# Nanobody variants against a Burkholderiales nucleotidyltransferase domain

A glutamate on a strand, flanked by a loop and a nearby helix, marked the binding site on the target, a polymerase beta nucleotidyltransferase domain-containing protein from Burkholderiales. Nothing was measured: all structures and outcomes described here were computed.

Target sequence: MRYGLSSQVIEQLRTVFSKYPTIEVVYLFGSRASGHFKDGSDIDLAVVASAMTESNFNSLWNEIDALPLVFKVDCIHFEKLENEALKKNILKNGVQFYPA

Starting nanobody: QVQLVESGGGLVQAGDSLRLACAASGITDSILWMGWFRQAPGKEREYIARIETEDGRTYYADSVKGRYTISRDNAKNTAYLQMNSLKPEDTANYYCAARVLLVEGGLRELLLYWGQGTQVTVSS

Co-folded model of the target and the binder:
């Protein structure tokens, strides 16, 4: 178990990310990255992908949403974030989720 | 703080090969990956390929998979793009890019540096 997640859940997410060559890195952030999570906490993922189009990101999001997971996955496109404090926090405290 | 200089472009015939080079200078030990993009007239800049500096892993856009090979000479901080079986649709200005993670005094910044571009023209 890493971040309170089974290896099956982790590999399902990583398999989806592997289909998108424009993804540079995915950071886990929020409560699961800090260790202050509950069993039902969201999975917060920041996708760093400067070359990813809006269409590609929508496809990624739909694939993630289609996974048979009991967790809510909040997948964001890092370069599109307007909240600079959040961007800095992700870079400072985020944990590299993908690639492994 | 990183400068990128592309070379190797030119005019070739369909079916020919070309090898592009991108030499990086400056603070090169902070480079996470080097890669290539291209821009044809009237089109948006298109991702082509990248190579990760730590493990040498490569990634390719579907449009060039099987025809292009990216490689890197770590000692020279130079990335290469071998382009085979060139088609007129590959005609574009090719740009080198480098992703840099700067870490200074607890601050982290992700930066993307670009070269000036090198023109590749493929005639039928």
């Amino acid at each position: 178990m890493r971040y309170g997640l089974s290896s099956q859940v982790i590999e399902q997410l990583r398999t989806v990310f592997s289909k998108y060559p424009t993804i540079e890195v995915v950071y886990l952030f929020g409560s699961r990255a800090s260790g202050h999570f509950k069993d039902g906490s969201d999975i917060d993922l920041a996708v760093v992908a400067s070359a990813m189009t809006e269409s590609n990101f929508n496809s990624l999001w739909n694939e993630i949403d289609a996974l048979p997971l009991v967790f809510k996955v909040d997948c964001i496109h890092f370069e599109k974030l307007e909240n600079e404090a959040l961007k800095k926090n992700i870079l400072k405290n985020g944990v590299q989720f993908y690639p492994a | 703080q990183v400068q990128l200089v592309e070379s190797g472009g030119g005019l070739v015939q369909a079916g020919d090969s070309l090898r592009l080079a991108c030499a990086a200078s400056g603070i090169t030990d902070s480079i996470l990956w080097m890669g290539w993009f291209r821009q044809a007239p009237g089109k948006e800049r298109e991702y082509i390929a990248r190579i990760e500096t730590e493990d040498g892993r490569t990634y390719y856009a579907d449009s060039v998979k099987g025809r292009y090979t990216i490689s890197r000479d770590n000692a020279k901080n130079t990335a290469y793009l071998q382009m085979n079986s060139l088609k007129p649709e590959d005609t574009a200005n090719y740009y080198c890019a480098a992703r840099v993670l700067l870490v200074e005094g607890g601050l982290r910044e992700l930066l993307l540096y670009w070269g000036q571009g090198t023109q590749v023209t493929v005639s039928s």

Numbering is sequential along each chain, not by an antibody scheme. In the starting model, the glutamate, target Glu24, was met by binder Trp33, Arg50 and Arg99, while framework residues Phe37 and Tyr47 lay against target Ala51. All mutations were in the binder, and each variant was compared with the parent, the best design up to that point.

1. Y59R, R99K and R108Y replaced a CDR2 tyrosine that grazed target Pro21, a CDR3 arginine salt-bridged to target Glu24 and Glu79, and a CDR3 arginine resting on target Leu91. The variant looked like a large step backward in prediction and gave no reliable pose. Lysine keeps the charge but may bridge two carboxylates less well than arginine, although no mutation was isolated.

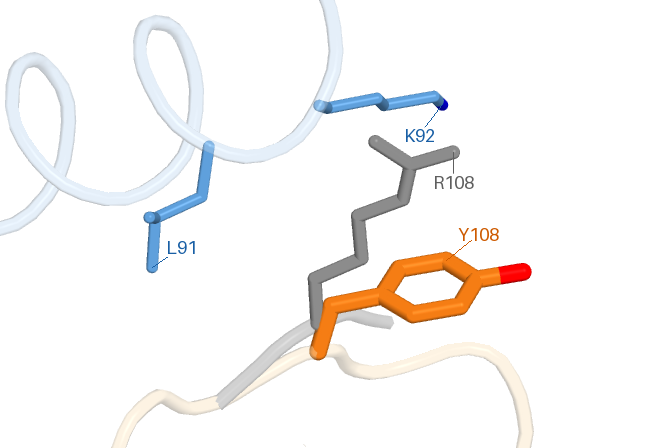
R108Y, overlaid on the parent's pose near target Leu91 and Lys92, with the old side chain gray, the new one orange and target residues blue. Each close-up shows one of several predicted models, with close polar atoms joined by dashes; the discussion ignores those that don't recur across predictions.

2. R50K and R99E altered both arginines beside target Glu24; Arg50, in CDR2, also hydrogen-bonded to the backbone of target Pro21 and Ile23. The pair was expected to weaken binding greatly, and the complex could not be modelled with confidence. Glu99 would face two acidic residues, making repulsion plausible.

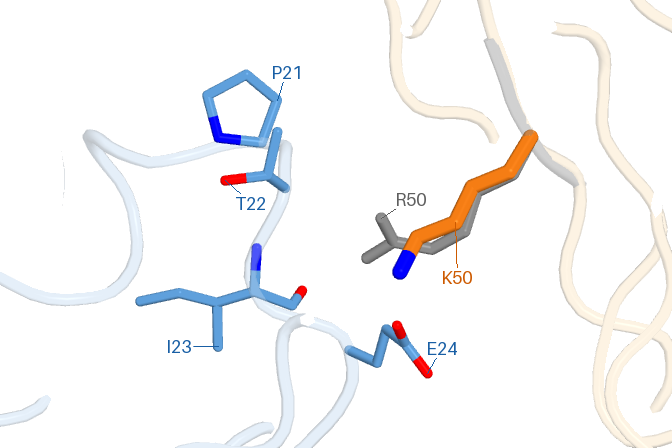
R50K, overlaid on the parent's pose, with target Pro21, Thr22, Ile23 and Glu24.

3. E54R in CDR2 and L107D in CDR3 changed residues without stable target contacts. Predicted affinity increased, and the variant became the parent. Arg54 still had no steady partner, while Asp107 lightly touched target Lys88. Charge attraction may have helped, but so faint a contact explained little.

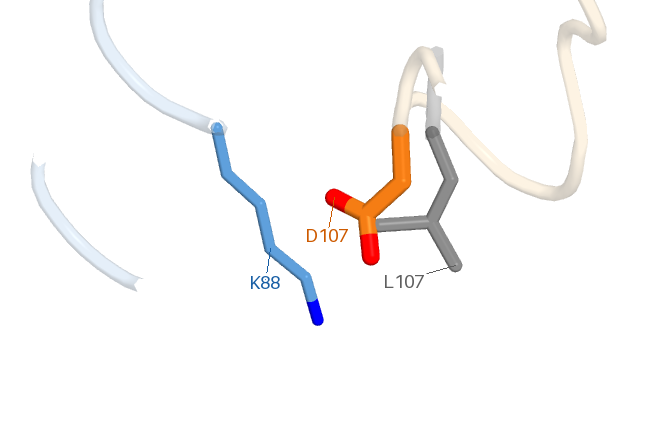
L107D with target Lys88.

4. R99H, E109D and L112F replaced the bridging arginine and CDR3 residues that brushed target Leu91 and Ser50, respectively. The modelled variant looked like a major setback, with no dependable pose. Histidine is shorter than arginine and mostly uncharged, so it probably could not hold both glutamates.

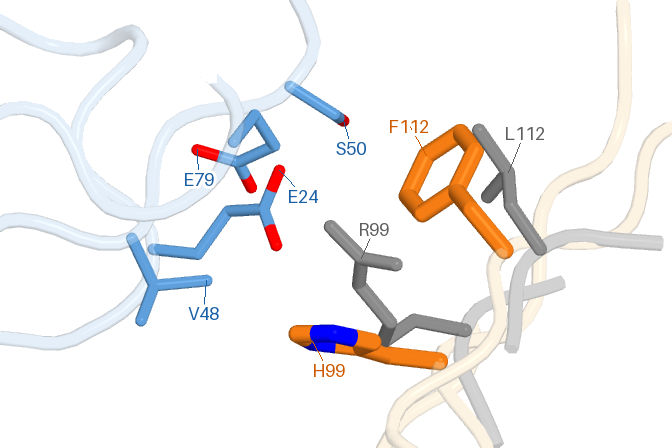
R99H and L112F with target Glu24, Val48, Ser50 and Glu79.

5. R99K was paired with R108W, at an arginine that now both packed against target Leu91 and hydrogen-bonded to its backbone. Binding was expected to be much weaker, and placement of the nanobody was uncertain. Either the lysine's more compact charged group or the tryptophan's rigid bulk could have been responsible.

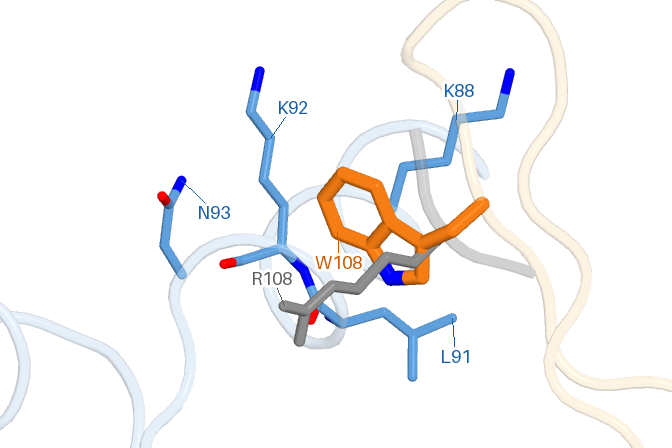
R108W, overlaid on the parent's pose, with target Lys88, Leu91, Lys92 and Asn93.

6. R50K, R99T and E109L changed the arginines around target Glu24 and the glutamate at the edge of target Leu91. Computed affinity fell sharply, and no trustworthy complex emerged. Threonine cannot form salt bridges, a likely cost that could not be separated from the other mutations.

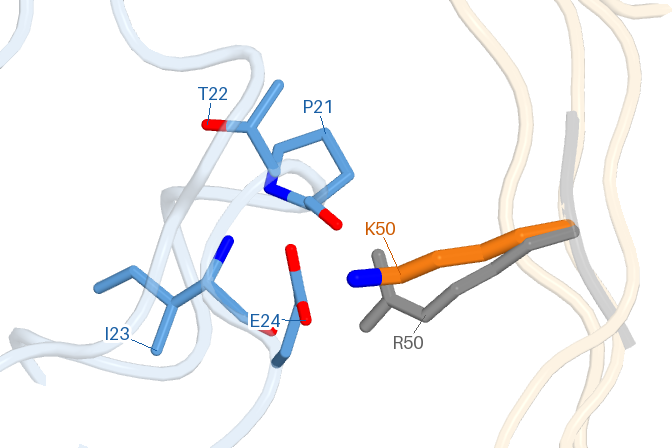
R50K, overlaid on the parent's pose, beside target Pro21 to Glu24.

7. R50S and E109W replaced the arginine bonded to the backbone of target Pro21 and Ile23 and the glutamate skimming target Leu91. In prediction this looked like a long step backward, without a well-defined pose. Serine probably could not reach that backbone, and nothing in this variant appeared to compensate.

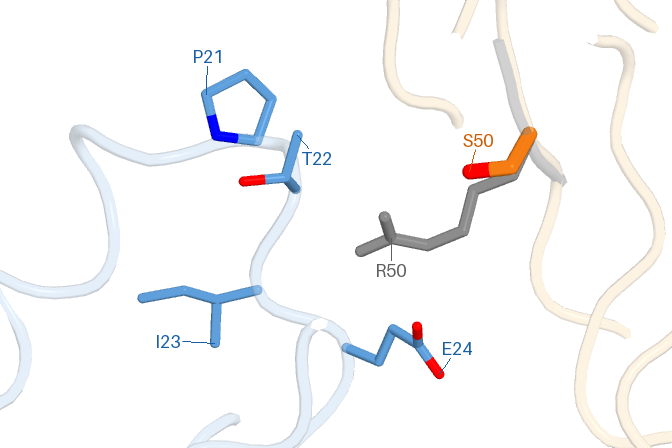
R50S, overlaid on the parent's pose, with target Pro21 to Glu24.

8. R99N and G106D changed the arginine between target Glu24 and Glu79 and a CDR3 glycine just touching target Lys92. They were expected to weaken binding. Asn99 only grazed Glu24, and the hydrogen bond from binder Arg108 to Leu91 disappeared. Asp106 packed against Lys92 and formed a salt bridge with it, apparently too little to offset those losses.

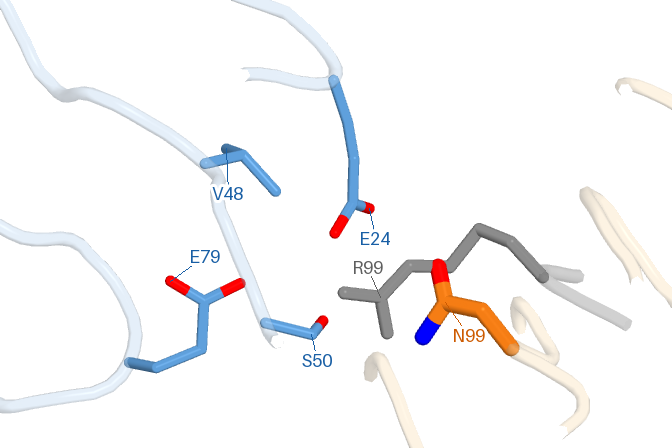
R99N with target Glu24, Val48, Ser50 and Glu79.

9. D107Y and R108T replaced the aspartate near target Lys88 and the arginine bonded to target Leu91. Predicted affinity decreased. Tyr107 made only glancing contact with Lys88, and Thr108 kept the packing on Leu91 but not the hydrogen bond. Losing that bond or the negative charge may explain the decline.

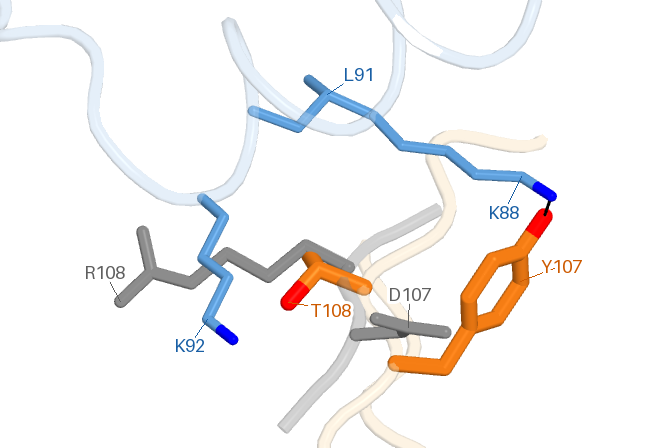
R108T and D107Y with target Lys88, Leu91 and Lys92.

10. R57K changed a CDR2 residue with no steady contact, and E109W changed the glutamate bordering target Leu91. The variant looked like an improvement in the model and became the parent. Neither new side chain gained contacts, but binder Asp107 now packed against target Lys88, with which it formed a salt bridge. The benefit may have been indirect, through the shape of CDR3.

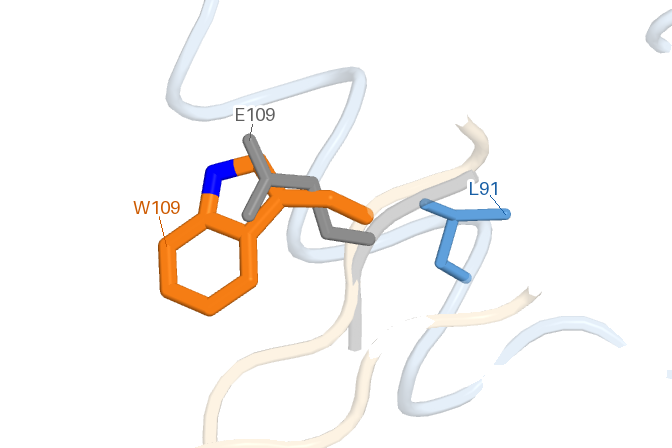
E109W with target Leu91.

11. R50Y and D107S removed the arginine bonded to target Pro21 and Ile23 and the aspartate paired with target Lys88. They were expected to weaken binding severely, and no credible pose was found. Polar contacts in separate parts of the site were probably lost together.

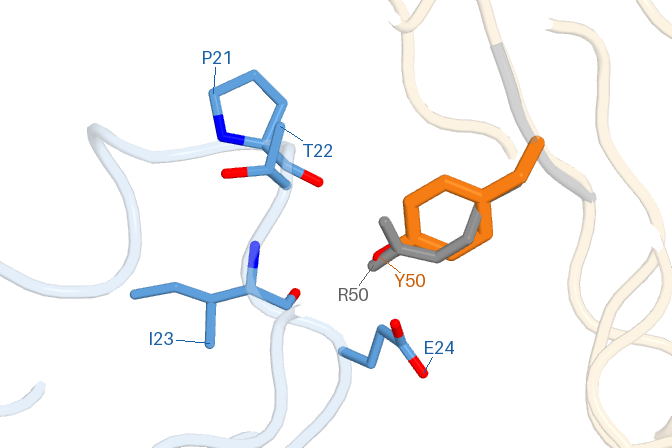
R50Y, overlaid on the parent's pose, with target Pro21 to Glu24.

12. Y59W, R108V and L110F changed the tyrosine grazing target Pro21, the arginine on target Leu91, and a CDR3 leucine packed against target Val48 and Leu91. Predicted affinity dropped steeply, and the pose was unresolved. Valine has no side-chain hydrogen-bond donor, and the larger aromatics may have crowded the interface.

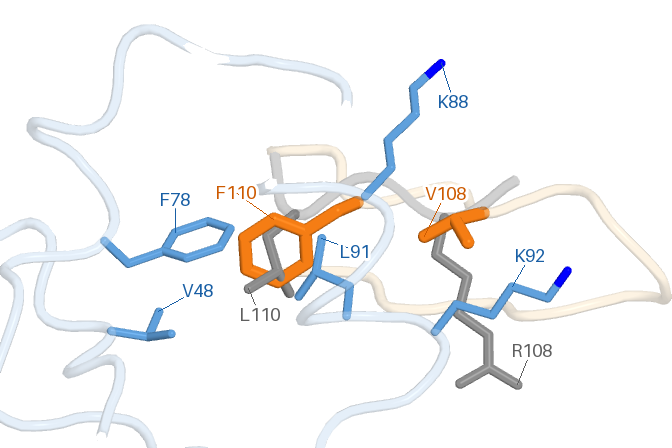
L110F and R108V with target Val48, Phe78, Lys88, Leu91 and Lys92.

13. V103T changed a CDR3 residue without stable contacts, and W109E restored the original residue at the margin of target Leu91. The prediction looked like a step backward. Contacts at both positions were unchanged, but binder Asp107 lost its packing and salt bridge with target Lys88. Together with variant 10, this suggested that Trp109 helped position Asp107.

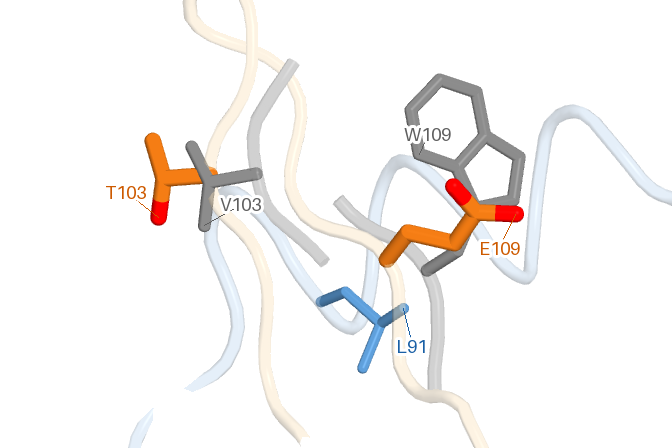
W109E and V103T with target Leu91.

14. R50S, E52P and V103T replaced the arginine bonded to target Pro21 and Ile23, plus CDR2 and CDR3 residues lacking steady contacts. They were expected to improve binding greatly, and all were carried into the new parent. Ser50 only brushed Pro21, whose backbone now hydrogen-bonded to binder Tyr47. Binder Pro52 and Asp55 packed on target Pro99, and Arg54 on target Gln96, while Thr103 remained without a partner. Binder Trp33 lost its hydrogen bond to Glu24, Tyr47 its packing on Ala51, and Asp107 its packing on Lys88, though that salt bridge survived. Since R50S and V103T had each appeared in a poorer variant, proline may have reshaped CDR2 to use the room left by Arg50, but it was never tested alone.

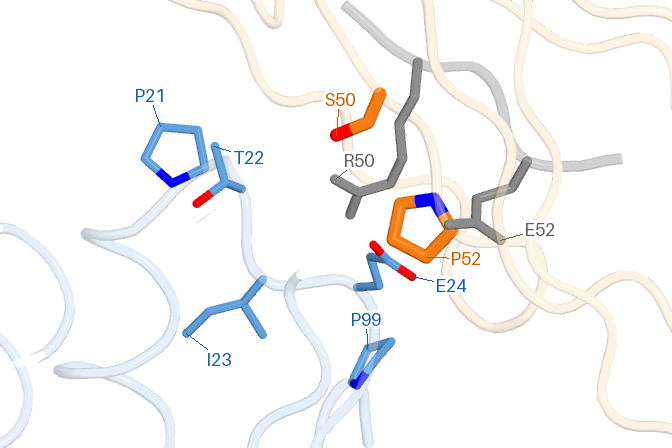
R50S and E52P with target Pro21 to Glu24 and Pro99.

15. Y59S and L110V shortened a tyrosine that now packed on target Pro21 and hydrogen-bonded to target Tyr98, and a leucine seated against target Val48, Phe78 and Leu91. Computed affinity declined markedly, with no reliable pose. Both smaller side chains probably left gaps.

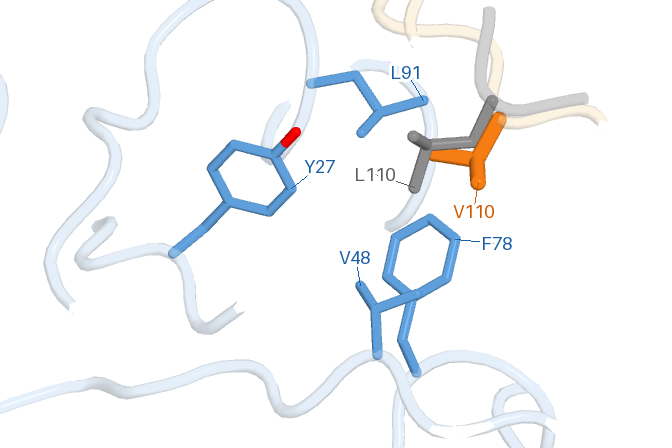
L110V, overlaid on the parent's pose, with target Tyr27, Val48, Phe78 and Leu91.

16. D55E and D107N altered the CDR2 aspartate lying on target Pro99 and the aspartate paired with target Lys88. The modelled variant looked like a large step backward. Glu55 reached target Ala100 as well as Pro99, but Asn107 had no stable contact. Because asparagine nearly matches aspartate in shape, the missing charge was a likely cause.

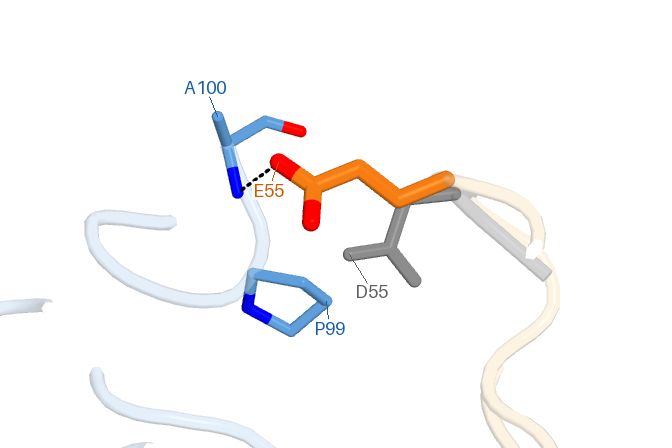
D55E with target Pro99 and Ala100.

17. Y59S and D107Q replaced the tyrosine contacting target Pro21 and Tyr98 and the aspartate bridging to target Lys88. They were expected to weaken binding substantially. The pose shifted, with Ser59 only skimming Pro21 and Gln107 only skimming Lys88. The lost ring, hydrogen bond and charge could all have contributed.

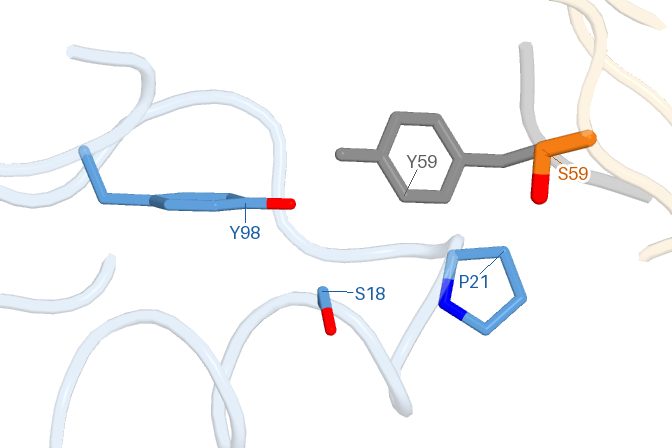
Y59S with target Ser18, Pro21 and Tyr98.

Variant 14 was the best design overall, with a confidently modelled interface and far better predicted binding than the start. It carried R50S, E52P, E54R, R57K, V103T, L107D and E109W.

Final nanobody: QVQLVESGGGLVQAGDSLRLACAASGITDSILWMGWFRQAPGKEREYIASIPTRDGKTYYADSVKGRYTISRDNAKNTAYLQMNSLKPEDTANYYCAARVLLTEGGDRWLLLYWGQGTQVTVSS

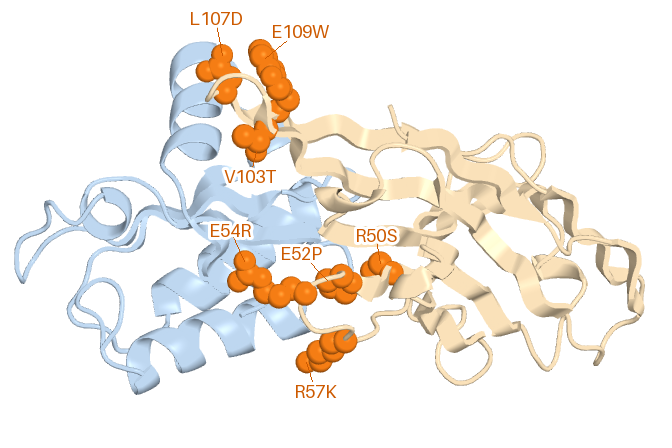
The final complex, with the target pale blue, the binder pale orange and side chains differing from the start as orange spheres.

The predictions favored a binder that matched the target's charges, with Arg99 bridging target Glu24 and Glu79 and an acidic residue at 107 facing target Lys88. They favored leucine at binder position 110 against target Val48, Phe78 and Leu91, and a long hydrogen-bond donor, Arg108, reaching the Leu91 backbone, with Trp109 as a possible indirect support.

Elsewhere they favored aromatic side chains: binder Tyr47 and Tyr59 at target Pro21, Trp33 on Glu24 and Phe37 on Ala51. A small residue at binder position 50, together with Pro52, accompanied contacts from Pro52, Arg54 and Asp55 to target Pro99, with Arg54 also reaching Gln96 and the Ala100 backbone.

Although mutations were always tested in combination, the predictions argued against replacing Arg99 (even with lysine) or Arg108, neutralizing Asp107, resizing Tyr59 or Leu110, and removing Arg50 without compensating changes in CDR2.